The target was a bacterial cysteine-rich CWC protein, with the sequence: MIELKSTLTCPECGHKVTNTMPTDACQYFFDCPGCGALLKPLPGDCCVYCSYGTVPCPPVQEDAGCCNTKET

The starting antibody Fv, numbered sequentially along each chain, was: VH: EVKLVESGGDLVKPGGSLKLSCAASGFTFRHSIMSWVRQTPDKRLEWVATIMDFTGTTYYPDSVKGRFTISRDNAKNTLYLQMSSLKSEDTAMYYCARADVETGGGLDYWGQGTTVTVSS VL: DIELTQSPSSLTVTAGEKVTMSCKSSQSLYDKLDNKNYLTWYQQKPGQPPKLLIYWASTRHSGVPDRFTGSGSGRDFTLTISSVQAEDLAVYYCQNFDIRSPTFGAGTKLELK

Structure prediction before any mutation:
């Protein structure tokens, strides 16, 4: 069962936001509504939810590896 | 094939308004961060506006803030730039561009541009 | 705002020569979080829009010939063309990539003798 909601915690200010994640993409940038910081995934992660969320993005939940970003 | 086609450029008088459009195809538009970049007659490139893919948050440089509005219609795969209070220094070729997250936000596809001339 | 200074403003070379051009940033473009330098190079041929050439300072975009090499870190970046060809006649722009306030250098114009 794929979980569509994830709570991001901003590493800069601690602000928490619960979003419904896109089901067919990995979200790379997130502009924190609490402090305005632009969040990016940690090294090795494909999306901000994988780095800072309570659950990873839906494409990662469906596969064993990184999501739709198939080339670097 | 990714395609971006700008339209709506015109000759306008100072103080006038103009709305530019960018028709997008060949990619999932709603997942893309989009920007407008202009090239002035001296060939300098100047960023004009960005709209985020999922939040829809917009960003502008001080030179156009309050006068220009970027917007998108994801159902029509179209990006817009509403320009008002136009000045002669807004004369430029206006490009629509896609920011690719896999390149760290590099503008990987650009349209052909549409020309805006602000002159008395 | 971050300023990018490109030098030289123009170059005239013979086909087959090695070309090096510089982009210097007023602030470091290195991001410790992902170990990347957020410096992008674009090529703009006459009558065409700019084309993405190099991203993250040194990674070639798809389809870019391997004669183009980006290097540098922090504040100082270099684009090198190992053997210039006729189709490389263009203006080359560097850009700091900050999605919320990107800036461009003034460009280096490459001409062939």

Every structure and effect described here came from computational prediction, and none was measured.

The light-chain mutation Y38F was predicted to be harmless but no improvement, so the starting design remained the template for further mutations. Tyr38 had donated its hydroxyl oxygen to a hydrogen bond with target Lys40, whereas phenylalanine only grazed the lysine. Contacts gained elsewhere, including a salt bridge from heavy-chain Asp100 to target Lys70, may have offset the loss.

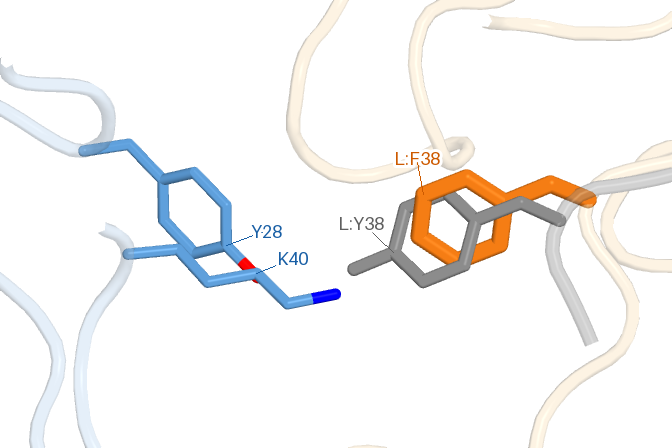
Light-chain Y38F, with the old side chain in gray, the new one in orange, and target Tyr28 and Lys40 in blue. Each close-up shows one of several predicted models, with close polar atoms joined by dashes; the text goes by what most predictions agree on, which may be fewer bonds.

Heavy-chain Y59F had an essentially neutral predicted effect and was not kept. Removing the hydroxyl eliminated a hydrogen bond to target Asp31 and left the ring without a consistent partner. That bond apparently contributed little in the starting complex.

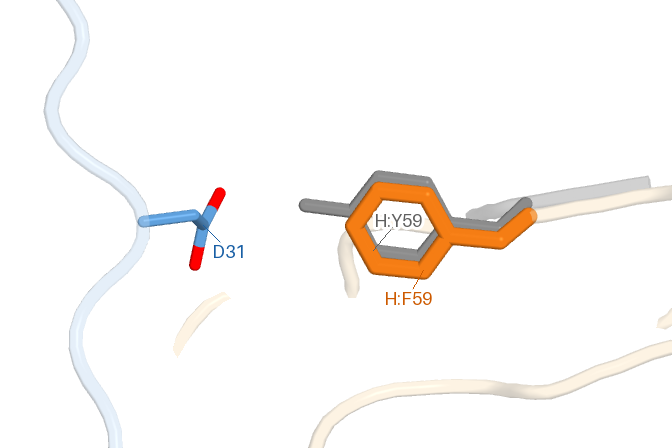
Heavy-chain Y59F beside target Asp31.

The light-chain Y38D mutant was, by the model, about as likely to bind as the template, which stayed unchanged. Aspartate turned the hydrogen bond with target Lys40 into a salt bridge. Light-chain Asp31 and Asp34 already paired with that lysine, so a third carboxylate may have had little to add.

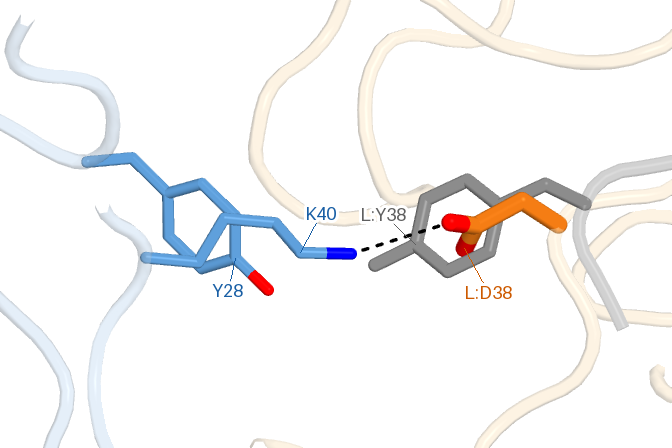
Light-chain Y38D with target Tyr28 and Lys40.

Light-chain R100K was predicted neither to stabilize nor to destabilize the complex, and was set aside. At this CDR-L3 position, lysine preserved the positive charge and the hydrogen bond to the backbone of target Gly36, but gave up arginine's packing against target Leu38. A long, cationic donor seemed sufficient in this setting.

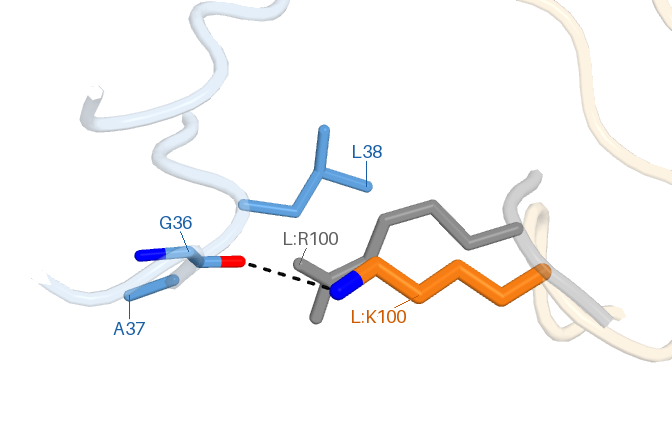
Light-chain R100K alongside target Gly36, Ala37 and Leu38.

Heavy-chain T28L/M52Q/D53P was predicted to stabilize the complex greatly, and this mutant became the template. In CDR-H1, Thr28 had made no lasting contact, whereas the larger leucine lay against Thr69, Glu71 and Thr72 at the end of the target chain. In CDR-H2, Gln52 retained methionine's packing against target Phe29 and added a hydrogen bond to target Gln27. Pro53, replacing an unengaged aspartate, merely brushed that glutamine. Elsewhere, heavy-chain Asp100 and Glu102 gained salt bridges to target Lys70, although heavy-chain His31 lost its hydrogen bond to target Asp24. A better hold on the target's tail and the new polar contact were both plausible contributors, but this mutant could not separate them.

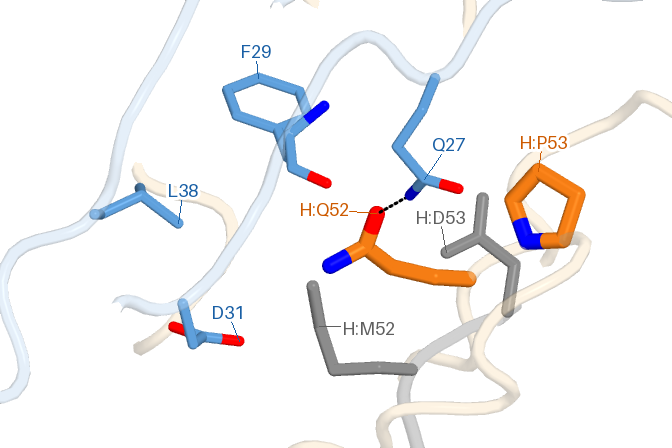
Heavy-chain M52Q/D53P with target Gln27, Phe29, Asp31 and Leu38.

For light-chain D34G/Y38R/R100Y, the predicted effect was strongly negative, and the mutations were discarded. The model could not place the mutant reliably, so any explanation rested on the template. There, Asp34 and Tyr38 both engaged target Lys40, while Arg100 contacted target Gly36 and Leu38 and now also formed a salt bridge with target Asp31. The mutations thus removed the partners for two ion pairs and probably put a positive charge near the lysine.

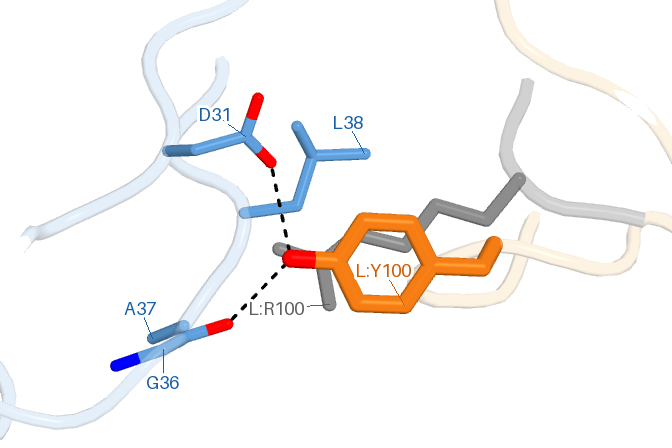
Light-chain R100Y with target Asp31, Gly36, Ala37 and Leu38.

Heavy-chain G26D/D108N with light-chain I99R was far less likely to bind, by the model, and was not retained. No dependable binding mode emerged. In the template, Gly26 and Asp108 only skirted target Lys70, whereas Ile99 rested against target Phe29 and Leu38. Forcing a charged arginine into that nonpolar patch was a plausible cause, although the two heavy-chain charge changes could also have mattered.

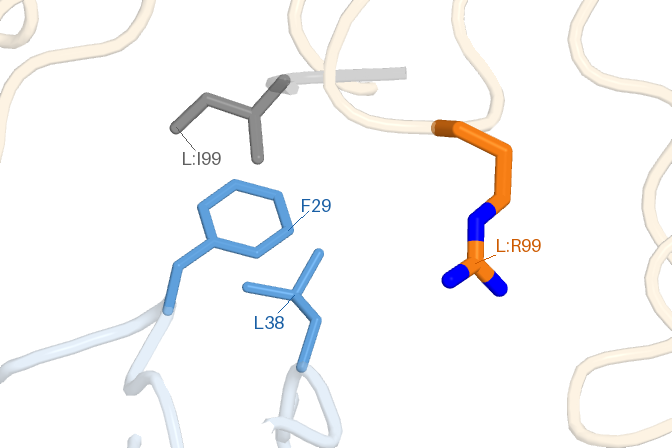
Light-chain I99R, superimposed on the template's pose, with target Phe29 and Leu38.

Combining heavy-chain Y59F with light-chain I99L/R100S was predicted to be very harmful, and the template stood. The mutant's position on the target was uncertain. Tyr59 and Arg100 had both bonded to target Asp31, so losing the hydroxyl, tolerated alone in the starting design, may have cost more when a short serine also replaced the arginine. The different branching of Leu99 might further have disturbed the fit against target Phe29 and Leu38.

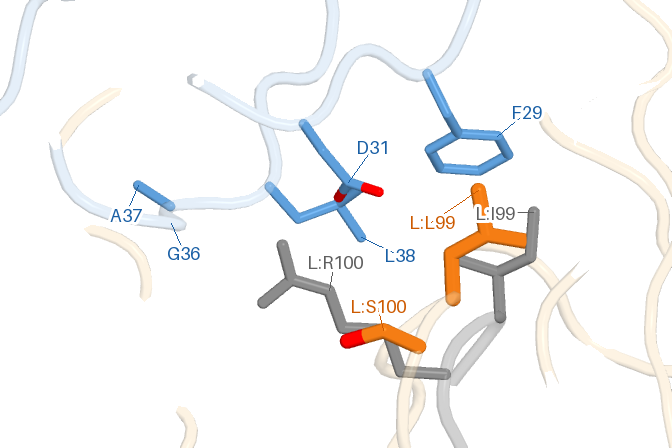
Light-chain I99L/R100S near target Phe29, Asp31, Gly36, Ala37 and Leu38.

Heavy-chain R30K/Y59Q with light-chain F97M was predicted to destabilize the complex severely and was dropped. In the template, Arg30 paired with target Asp24, Tyr59 bonded to and lay against target Asp31, and Phe97 met target Phe29. Each replacement kept some of the original chemistry while altering reach or shape, which suggested that geometry mattered. Without a reliable mutant structure, the loss could not be traced further.

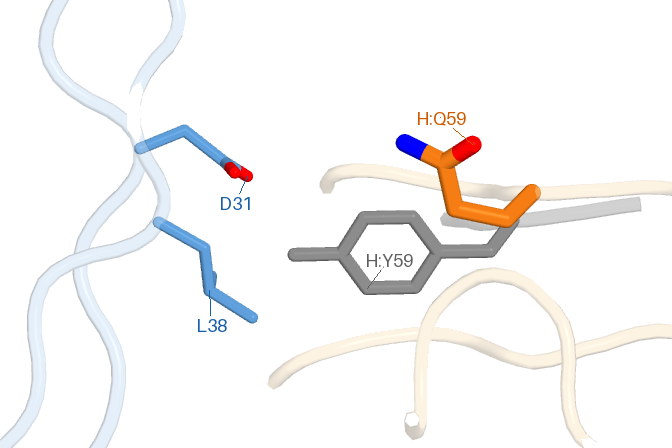
Heavy-chain Y59Q with target Asp31 and Leu38.

The predicted effect of heavy-chain G26H was positive, and the mutation entered the template. Histidine, like glycine before it, made only marginal contact with target Lys70, so its own contacts did not explain the gain. Elsewhere in the heavy chain, His31 regained its hydrogen bond to target Asp24, Gln52 bonded to the backbone of target Phe29, and the Pro53 backbone bonded to target Gln27. Some packing against target Pro22 and Ala25 was lost. The mutation may have acted indirectly, by adjusting how the loops sat.

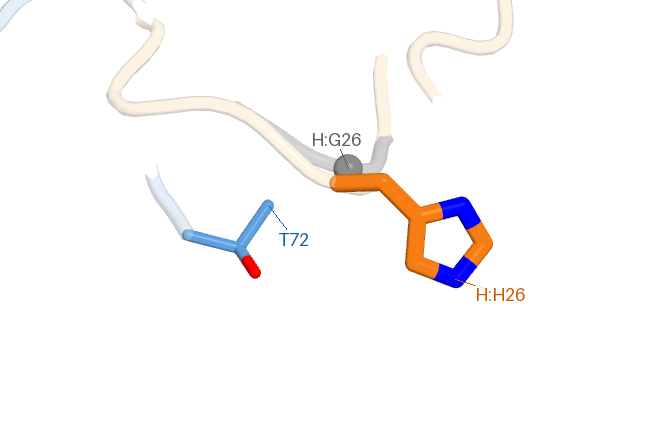
Heavy-chain G26H with target Thr72.

Heavy-chain F54Y/G56N with light-chain Y38G was more likely to bind, by the model, and became the next template. Phe54 had lain along target residues Asp24 to Gln27. Tyrosine kept most of that packing and added a hydrogen bond to the backbone of target Cys26, the kind of partner that an exposed loop readily offers. Asn56, like the glycine it replaced, found no regular partner, and Gly38 gave up the hydrogen bond to target Lys40. The recently gained bonds of heavy-chain His31 and Pro53 also disappeared. Of the three mutations, only F54Y supplied a new direct bond.

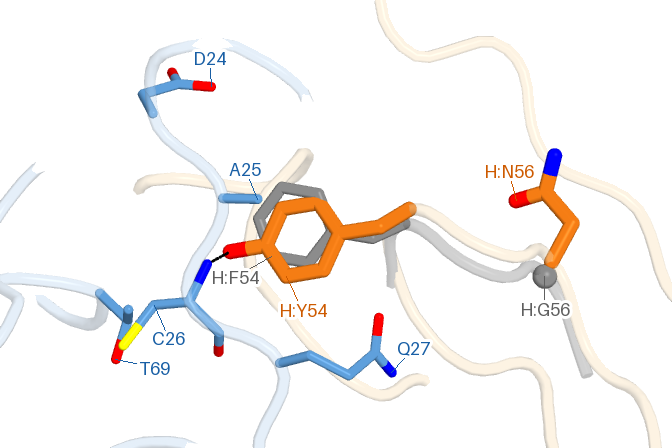
Heavy-chain F54Y/G56N with target Asp24, Ala25, Cys26, Gln27 and Thr69.

The heavy-chain reversion Y54F was predicted to be harmful, so tyrosine stayed. Phenylalanine still contacted target Ala25 and Cys26 and reached Pro22, but it could not form the backbone hydrogen bond. Heavy-chain Gln52 also lost its bond to the backbone of target Phe29. This mutant isolated the value of the hydroxyl, which probably helped to align CDR-H2 with the target loop.

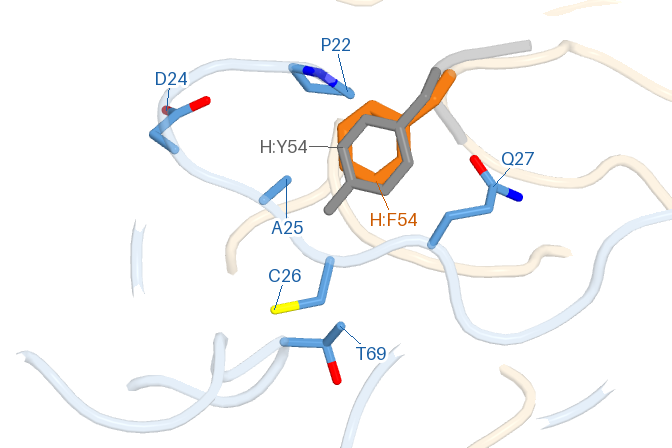
Heavy-chain Y54F among target Pro22, Asp24, Ala25, Cys26, Gln27 and Thr69.

Heavy-chain I33Y with light-chain D31E/I99N had a large negative predicted effect and was not carried forward. The model found no convincing arrangement for the pair. Both isoleucines had contacted target Phe29, and a bulky tyrosine could have crowded that ring while a polar asparagine withdrew nonpolar surface. Lengthening light-chain Asp31 might also have strained its salt bridge to target Lys40.

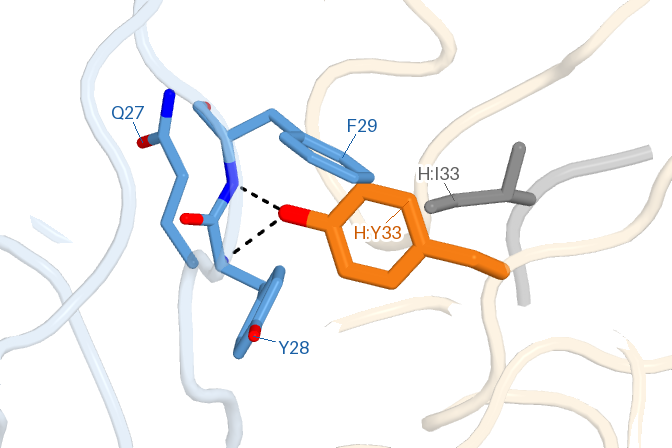
Heavy-chain I33Y beside target Gln27, Tyr28 and Phe29.

By the model, heavy-chain L28N/Q52S/Y54L was much less likely to bind, and the template was kept. Its placement was unresolved, leaving only the old contacts as a guide. Leu28 had packed against target Thr69 and Thr72, a role less suited to asparagine. Serine was probably too short to reproduce the bonds from Gln52 to target Gln27 and Phe29, and Leu54 lacked a hydroxyl to offer target Cys26. Any of these changes could have contributed.

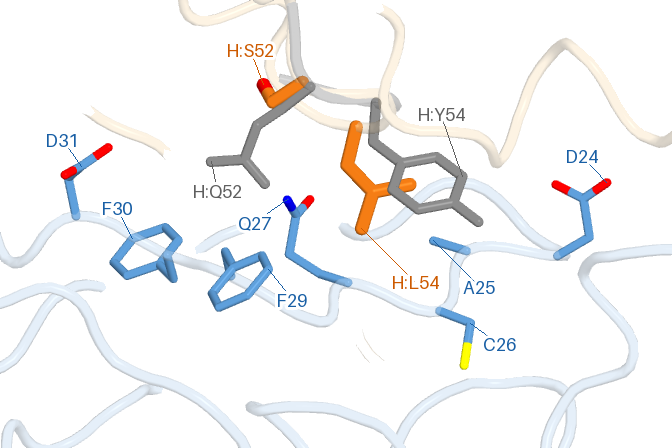
Heavy-chain Q52S/Y54L, overlaid on the template's pose, with target Asp24 to Gln27 and Phe29 to Asp31.

Heavy-chain R30N/H31Y/D100Q was predicted to destabilize the complex greatly and was rejected. Neutral amides abolished two salt bridges, from Arg30 to target Asp24 and from Asp100 to target Lys70, leaving only glancing contacts. His31 had packed against target Asp24 and Thr69, whereas the larger tyrosine spread over target Asp24, Ala25, Cys67 and Lys70. Meanwhile, heavy-chain Tyr54 switched its hydrogen bond from target Cys26 to Thr20, and heavy-chain Gln52 let go of target Gln27. The new packing apparently could not make up for the lost ion pairs and the rearranged CDR-H2 contacts.

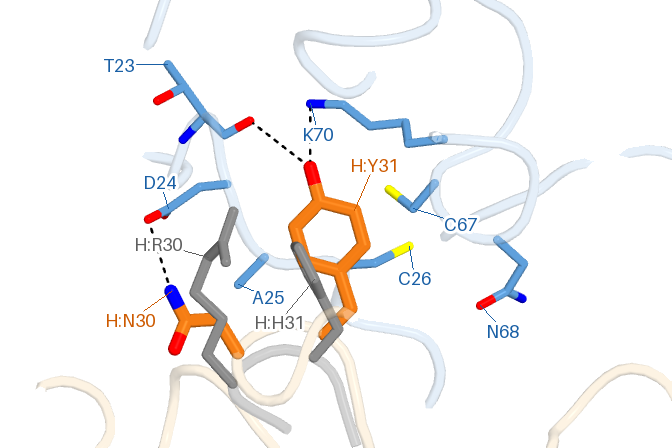
Heavy-chain R30N/H31Y with target Thr23 to Cys26, Cys67, Asn68 and Lys70.

For the heavy-chain reversion Q52M, the predicted effect was negative, and glutamine was retained. Methionine still lay against target Phe29 but formed neither the hydrogen bond to its backbone nor the one to target Gln27. Because the two side chains are similar in size, the advantage of glutamine in this template most likely came from its amide.

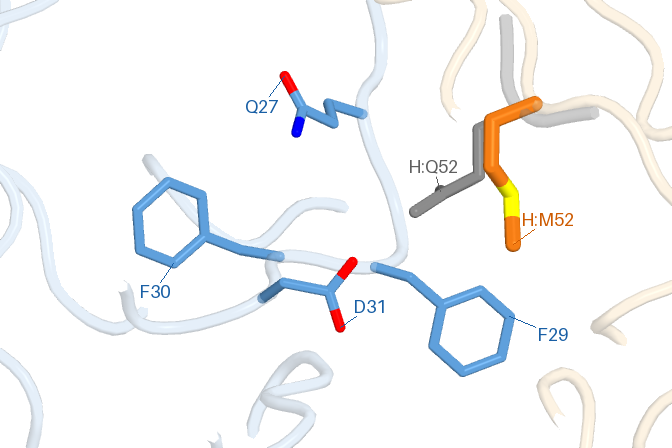
Heavy-chain Q52M with target Gln27, Phe29, Phe30 and Asp31.

Light-chain R100Y alone was predicted to be very harmful and was not adopted. No trustworthy complex was obtained. Tyrosine could not replace the salt bridge to target Asp31, and its rigid ring was probably ill suited to reaching the backbone of target Gly36. Together with the earlier tolerance of lysine, this suggested a need for a flexible, positively charged side chain. The mutation might by itself have accounted for the D34G/Y38R/R100Y result, although the templates differed.

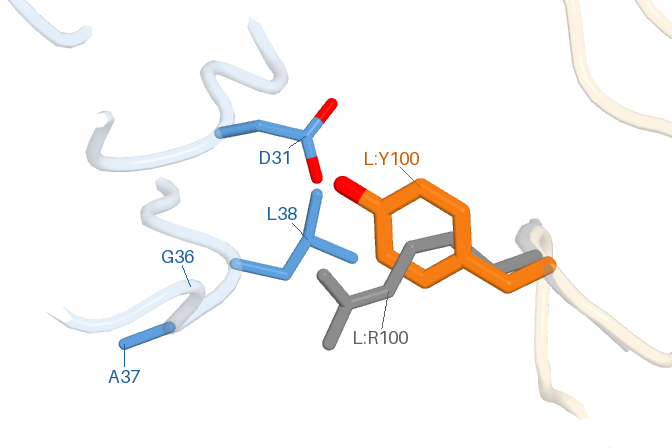
Light-chain R100Y, superimposed on the template's pose, with target Asp31, Gly36, Ala37 and Leu38.

The best design carried heavy-chain G26H/T28L/M52Q/D53P/F54Y/G56N and light-chain Y38G. By the model, it was far more likely to bind than the starting antibody, and its interface was predicted with confidence. Its sequence was: VH: EVKLVESGGDLVKPGGSLKLSCAASHFLFRHSIMSWVRQTPDKRLEWVATIQPYTNTTYYPDSVKGRFTISRDNAKNTLYLQMSSLKSEDTAMYYCARADVETGGGLDYWGQGTTVTVSS VL: DIELTQSPSSLTVTAGEKVTMSCKSSQSLYDKLDNKNGLTWYQQKPGQPPKLLIYWASTRHSGVPDRFTGSGSGRDFTLTISSVQAEDLAVYYCQNFDIRSPTFGAGTKLELK

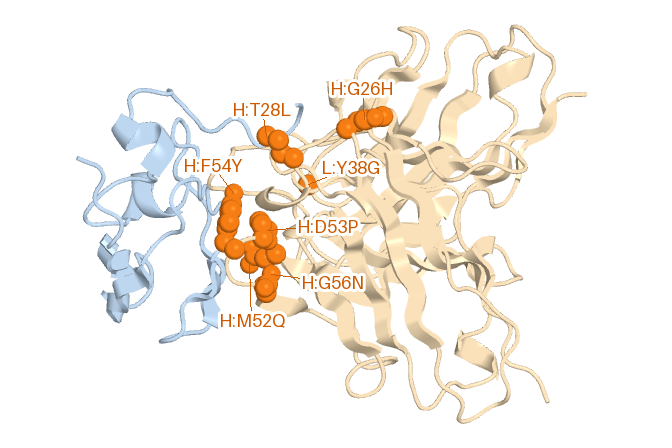
The final complex, with the target in pale blue, the antibody in pale orange, and side chains that differ from the start as orange spheres.

Overall, the predictions favored a nonpolar center surrounded by hydrogen bonds and complementary charges. Heavy-chain Ile33 and Val101 and light-chain Phe97 and Ile99 gathered around target Phe29. Beside them, heavy-chain Gln52 and Tyr54 both packed against the target loop and bonded to it, and single reversions supported the amide over methionine and tyrosine over phenylalanine. Heavy-chain Leu28 offered nonpolar surface to the target's tail, while heavy-chain His26 seemed to help indirectly.

In the favored charge pattern, heavy-chain Arg30 faced target Asp24, and light-chain Arg100 faced target Asp31. Heavy-chain Asp100 and Glu102 met target Lys70, and light-chain Asp31 and Asp34 met target Lys40. Light-chain position 38 was comparatively permissive, accepting phenylalanine, aspartate or, in combination, glycine. The clearest substitution to avoid was tyrosine at light-chain position 100. On the less direct evidence of combined mutations, the predictions also disfavored neutralizing the salt bridges or replacing the isoleucines around target Phe29 with charged, polar or bulkier side chains.